# Tuning a minibinder against an ATP-dependent DNA helicase

The target is an ATP-dependent DNA helicase, an enzyme that unwinds DNA. The sequence here may be just one of its domains.

Target: MAAFKTFLVETMIDNFMAKISSCQTIDGLEELEKYYDKRVKEVELKSSDDIAIRDALAGKRSEFEGDDEEQEEEF

Starting binder: SLAATLAQVAYILRYGLRVMGEPSATIAEIREFWRLTRIIVDFIIEINADGPDGPRLRREGYQLLREAERAFNAELARRN

The predicted pose of the binder on its target:
Amino acid sequence: MAAFKTFLVETMIDNFMAKISSCQTIDGLEELEKYYDKRVKEVELKSSDDIAIRDALAGKRSEFEGDDEEQEEEF
Amino acid sequence: SLAATLAQVAYILRYGLRVMGEPSATIAEIREFWRLTRIIVDFIIEINADGPDGPRLRREGYQLLREAERAFNAELARRN
């Protein structure tokens, strides 16, 4: 029983991490953030897993915002 | 991809039904595991449904979920 719950949670995390990594737009990222916030409470993630996902979301956001600002400021 | 996502959904559902059929599983555990299984499958379908194959993924993915739900309900009925 415990192994199946662990499998479900790990599978969710892996899919979510892959989707964050492949995200190409800020609008898509915001959609992922909203979906995560809505669903995570239903699954009861460990704090370390929640931190890892939120760090990945924040890092992706910085890529979009940093790239846009860096390009505009350079020229 | 569509095929990879559907294969993953099918695997999750097959694994879940096998676990829920274990003699040691209580009705409360089966209900909780099914609740989580539905949440995770819906999540996988929806986060991967943003491409041109999205409508097919939803249609086929939720068909797999409905088939598994019937099997889950049959298992619960068998234990009552």

The site is largely helical. The target offers hydrophobic side chains, including Phe4, Phe7, Leu8, Met12 and Phe16, alongside charged Lys19, Arg39 and Glu42. The 80-residue minibinder meets them mainly with its first two helices.

Structures and binding outcomes here are a prediction model's plausible guesses, not measurements. Each round makes one change to the best binder so far, called the reference, and only improvements carry forward.

## 1. F43L

Q: What does F43L do in the binder's second helix?

A: Predicted binding holds steady. Leucine keeps phenylalanine's contacts with target Met12 and Phe16, while trading Tyr35 for Arg39.

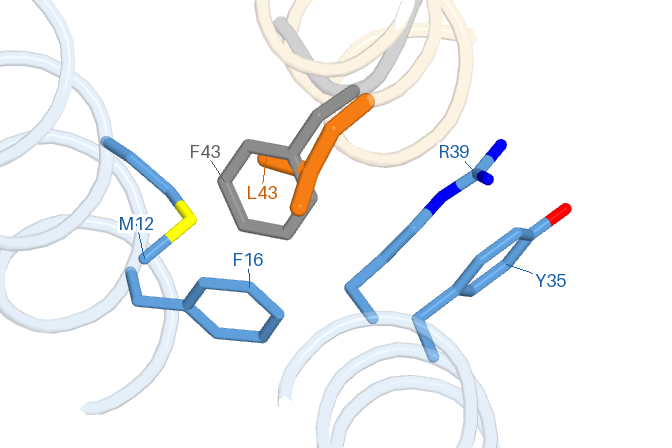
F43L, with the old side chain gray, the new one orange, and target Met12, Phe16, Tyr35 and Arg39 blue. Here and below, any dashes link polar atoms that lie close in one sampled model; only those that persist from model to model count as bonds in the text.

## 2. E29L

Q: How does E29L, which removes a second-helix charge, fare?

A: It ties with the reference in silico. Glutamate and leucine both rest against target Met1, so the charge seems dispensable.

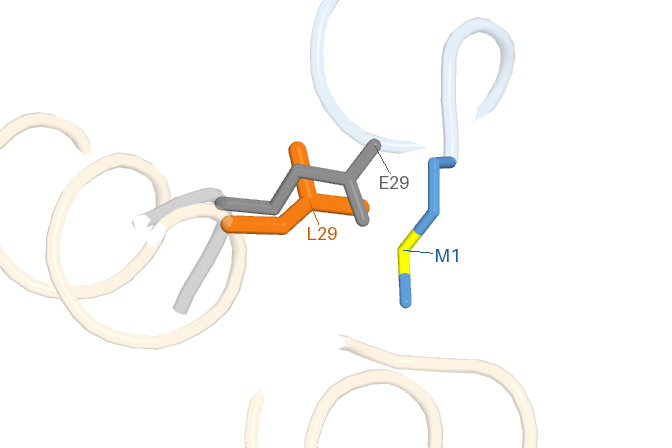
E29L beside target Met1.

## 3. Q8N

Q: What if Q8N shortens a first-helix amide?

A: The variant is predicted to bind about as well. Either side chain only grazes target Thr11 and Asn15.

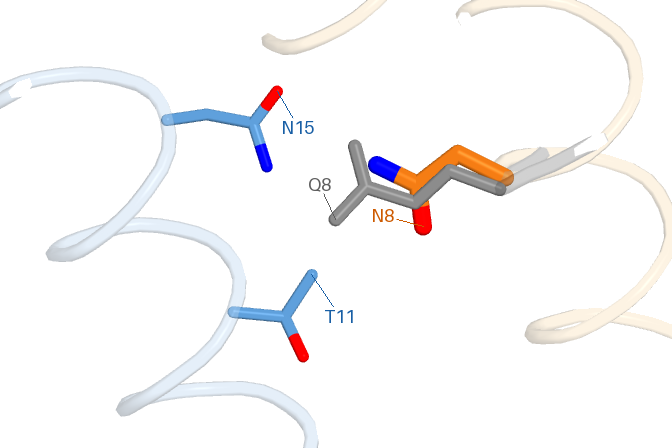
Q8N near target Thr11 and Asn15.

## 4. I47Y

Q: What comes of I47Y, late in the second helix?

A: It is a poorer predicted binder. Tyrosine keeps the backbone hydrogen bond to target Lys19 but leaves Asn15 and leans on Tyr35. The bulky ring may fit less comfortably than isoleucine.

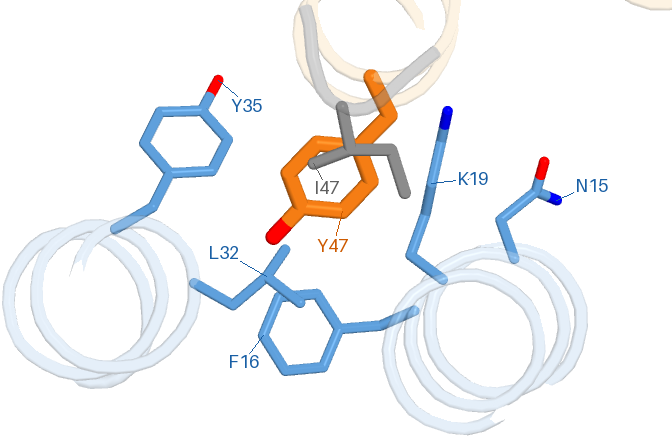
I47Y among target Asn15, Phe16, Lys19, Leu32 and Tyr35.

## 5. E46V

Q: And E46V, one position earlier?

A: The prediction hardly moves. Valine lies against target Tyr35 as glutamate does, suggesting this contact needs no acid.

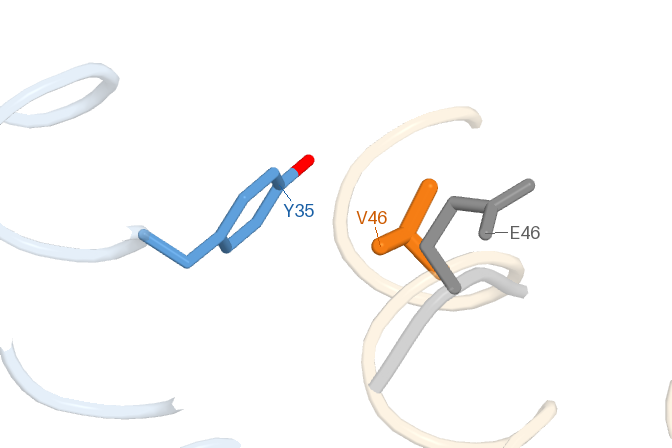
E46V beside target Tyr35.

## 6. F33A

Q: What happens when F33A removes a second-helix ring?

A: It outperforms the reference in silico and replaces it. Alanine still touches target Met1 and Phe4, although binder Ala25 loses Met1. The contacts don't explain the gain, but the ring may have been crowding the interface.

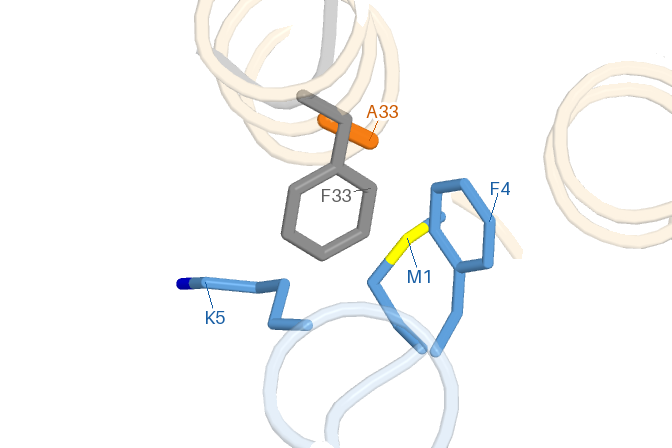
F33A with target Met1, Phe4 and Lys5.

## 7. I44V

Q: Does trimming a carbon from the same helix with I44V matter?

A: Yes, this is a better predicted binder and the new reference. Both residues merely brush target Thr11 and Asn15, but their neighbors gain contacts. Binder Ile40 reaches target Thr11, binder Phe43 reaches target Asn15, and binder Ile39 forms a backbone hydrogen bond to target Arg39. Perhaps the smaller side chain lets the helix settle closer.

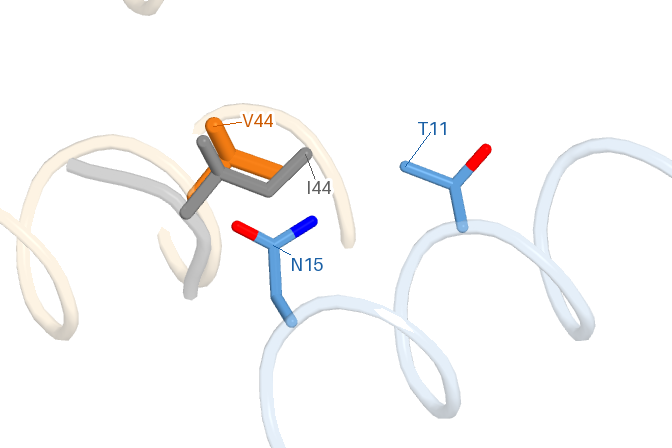
I44V near target Thr11 and Asn15.

## 8. I40V

Q: How about the same trim one turn away, I40V?

A: It is predicted to bind worse. Valine retains target Leu8 and Met12 but loses Thr11, while binder Phe43 and Ile47 lose target Asn15. Isoleucine's extra reach seems useful here.

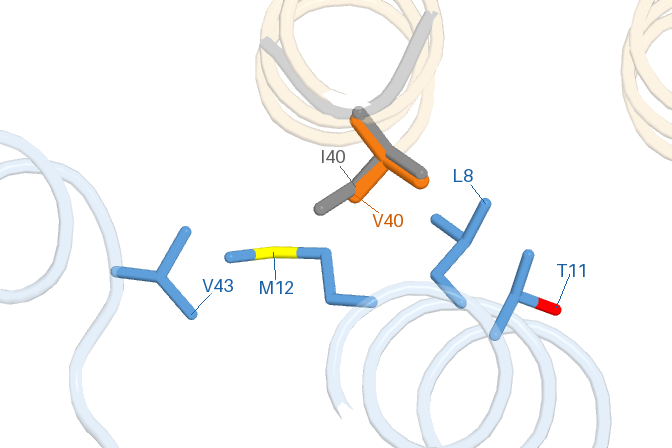
I40V with target Leu8, Thr11, Met12 and Val43.

## 9. F43I

Q: What does swapping a ring for a branched chain with F43I do?

A: The variant is predicted to bind better and becomes the reference. Isoleucine keeps target Met12, Phe16 and Arg39, giving up Asn15 and Tyr35. Among other shifts, binder Arg35 hydrogen-bonds to the backbone of target Glu42, and binder Ile47 trades target Tyr35 for Leu32.

Leucine touches the same residues in round 1 without a gain, so smaller size alone is an incomplete explanation. Isoleucine's shape or the intervening changes may matter.

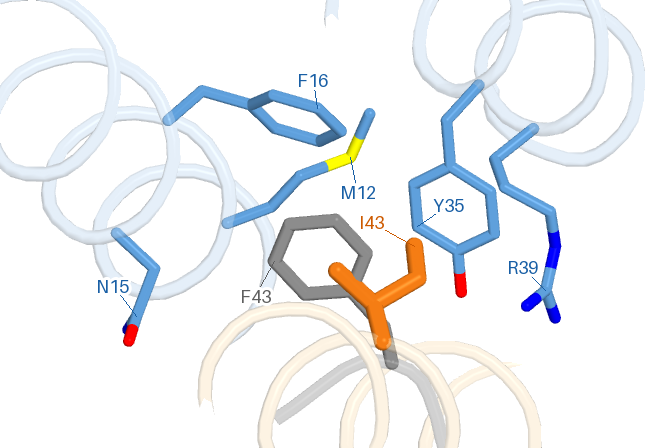
F43I among target Met12, Asn15, Phe16, Tyr35 and Arg39.

## 10. I39P

Q: How does the second helix respond to I39P?

A: The design underperforms badly in silico. Isoleucine rests on target Glu42, whereas proline finds no lasting partner. Binder Arg35 also loses its hydrogen bond, and binder Ile43 loses target Phe16. Proline lacks a backbone amide hydrogen and probably distorts the helix.

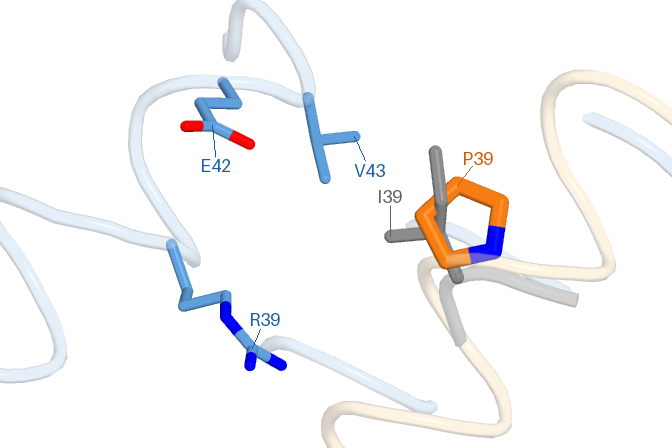
I39P near target Arg39, Glu42 and Val43.

## 11. I39V

Q: What about I39V at that position?

A: It matches the reference in silico. Valine preserves the contact with target Glu42, so a shorter branched side chain appears sufficient.

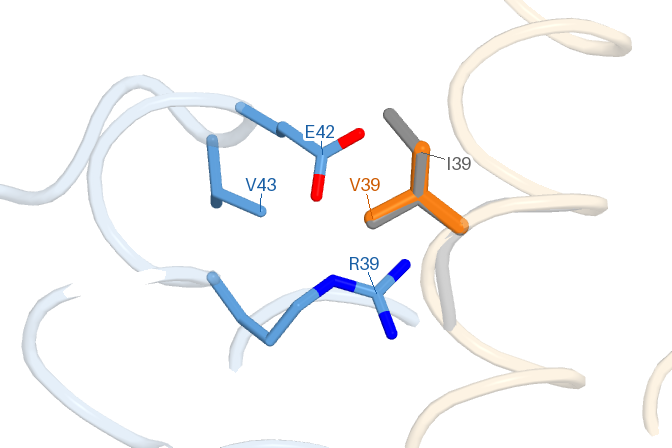
I39V near target Arg39, Glu42 and Val43.

## 12. D42E

Q: Does lengthening a second-helix acid with D42E make a difference?

A: Predicted binding is much the same. Both acids form a salt bridge with target Arg39, and added contacts between nearby binder residues and target Tyr35 bring no evident benefit.

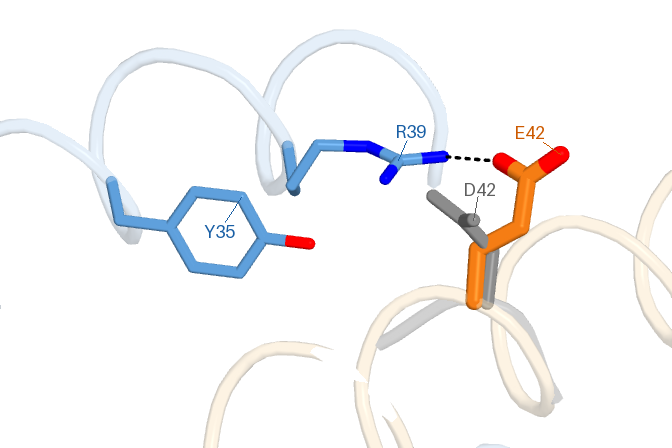
D42E with target Tyr35 and Arg39.

## 13. I39R

Q: What if I39R places a positive charge near target Glu42?

A: It is a far poorer predicted binder. Arginine replaces isoleucine's packing against target Glu42 with a hydrogen bond to that residue's backbone and a contact with Val43. Binder Arg35 loses its own bond there, while binder Ile40 and Ile43 lose target Thr11 and Phe16, respectively. The long side chain may displace the helix.

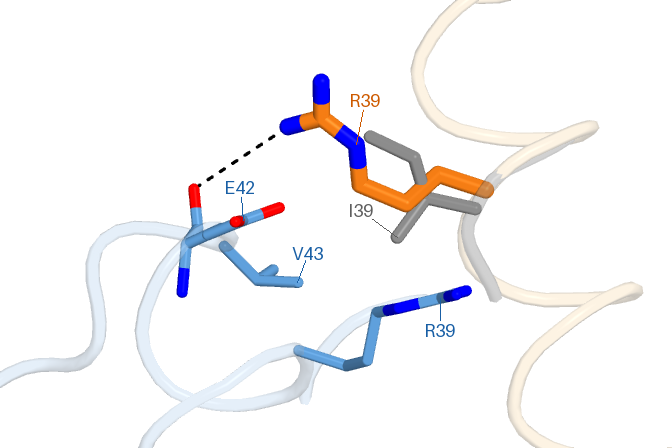
I39R near target Arg39, Glu42 and Val43.

## 14. Y15I

Q: Back on the first helix, how does Y15I do?

A: It comes out level in silico. Tyrosine touches target Phe4 and Phe7, while isoleucine keeps only Phe4, at no apparent cost.

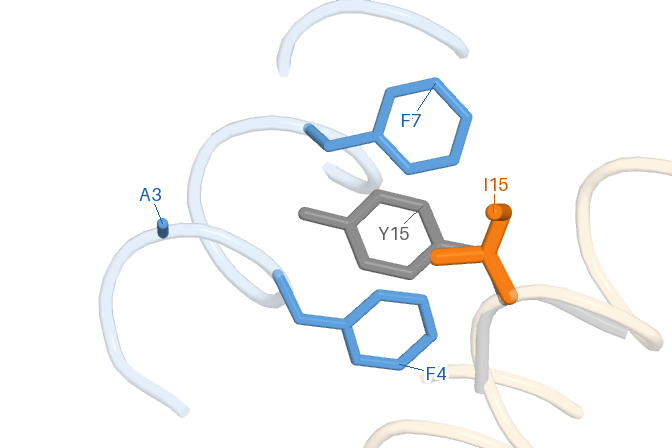
Y15I with target Ala3, Phe4 and Phe7.

## 15. I12V

Q: And I12V, a turn earlier?

A: This is a comparable predicted binder. Like isoleucine, valine reaches the ring of target Phe7.

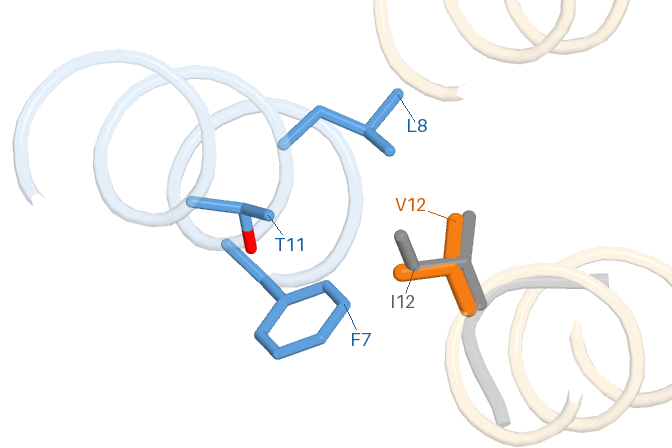
I12V with target Phe7, Leu8 and Thr11.

## 16. L36V

Q: What follows from L36V in the second helix?

A: It underperforms the reference in silico. Leucine lies along target Lys5, but valine contacts Leu8 instead, and binder Ile40 loses target Thr11. Leucine's length may better suit the hydrocarbon stem of the lysine.

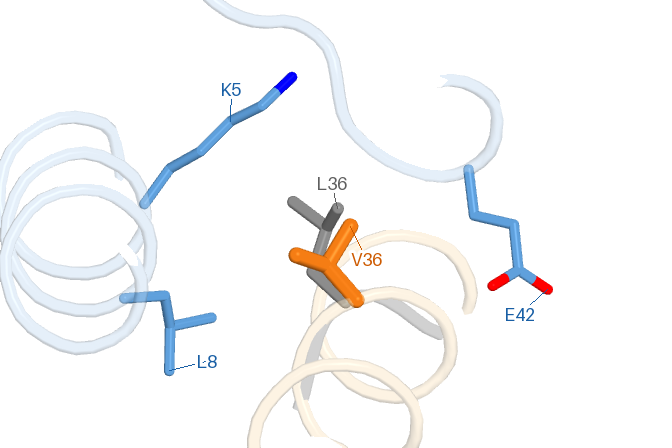
L36V with target Lys5, Leu8 and Glu42.

## 17. D50N

Q: What happens when D50N neutralizes a binder loop residue?

A: Predicted binding is essentially unchanged. The salt bridge to target Lys19 becomes a hydrogen bond, apparently an adequate substitute.

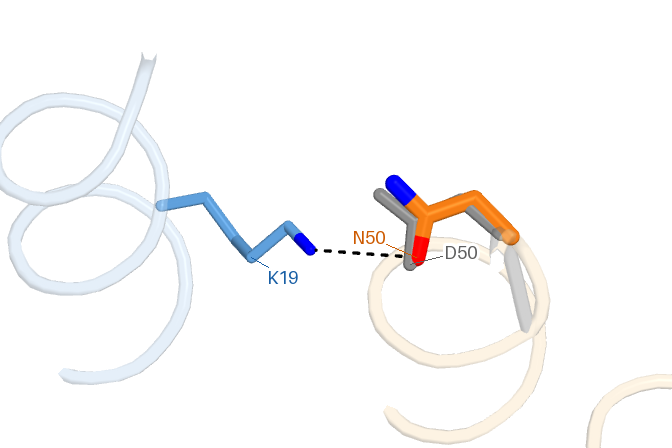
D50N beside target Lys19.

## 18. I43K

Q: How does I43K, adding a charge to the second helix, compare?

A: It is predicted to bind much worse. Lysine keeps target Met12 and forms a salt bridge with Glu42, but loses Phe16. Binder Arg35 and Ile39 both let go of target Glu42. A charge seems ill suited to this hydrophobic patch, even when it finds a partner nearby.

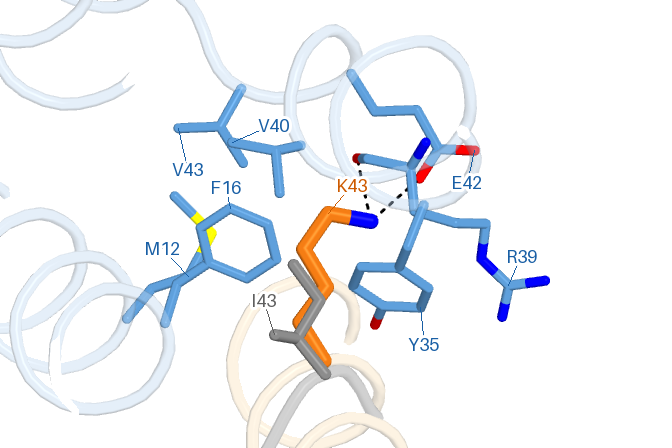
I43K among target Met12, Phe16, Arg39, Glu42 and Val43.

## 19. E32L

Q: What does E32L do earlier in that helix?

A: It underperforms by a wide margin in silico. Glutamate only skims target Lys5, and leucine has no stable contact. Elsewhere, binder Ala33, Arg35 and Ile40 lose target Phe4, Glu42 and Thr11, respectively. This suggests a shifted pose, though the glutamate's own contacts don't explain why.

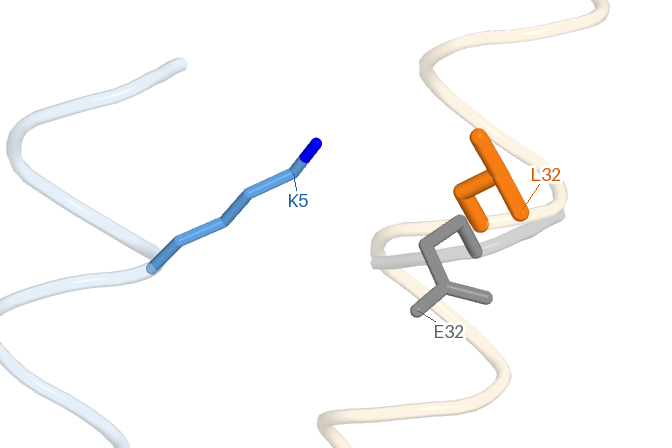
E32L near target Lys5.

## What this target wants

The best design carries F33A/F43I/I44V and is predicted to bind far better than the start, with a confidently modelled interface.

Final binder: SLAATLAQVAYILRYGLRVMGEPSATIAEIREAWRLTRIIVDIVIEINADGPDGPRLRREGYQLLREAERAFNAELARRN

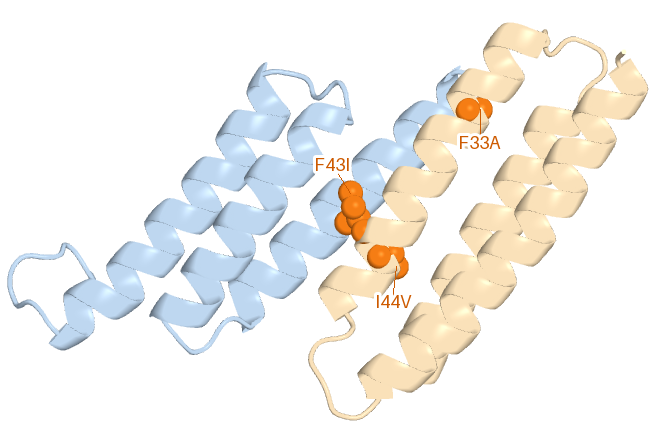
The final complex, with the target pale blue, the binder pale orange and the F33A/F43I/I44V side chains as orange spheres.

The predictions favor a second helix lined with moderately sized hydrophobic side chains. Binder Ile40 covers target Leu8, Thr11 and Met12, while binder Ile43 and Ile47 meet the patch around target Phe16. The binder also does best with leucine at 36, isoleucine or valine at 39, and the smaller alanine at 33 and valine at 44.

Around this core there is more freedom. The first helix covers target Phe4 and Phe7 and tolerates valine at binder position 12 or isoleucine at 15. Either acid at binder position 42 pairs with target Arg39, and aspartate or asparagine at 50 serves target Lys19.

On the binder, the predictions argue against shortening 36 or 40 to valine and against tyrosine at 47. Most strongly, they disfavor proline or arginine at 39, lysine at 43, and leucine in place of Glu32.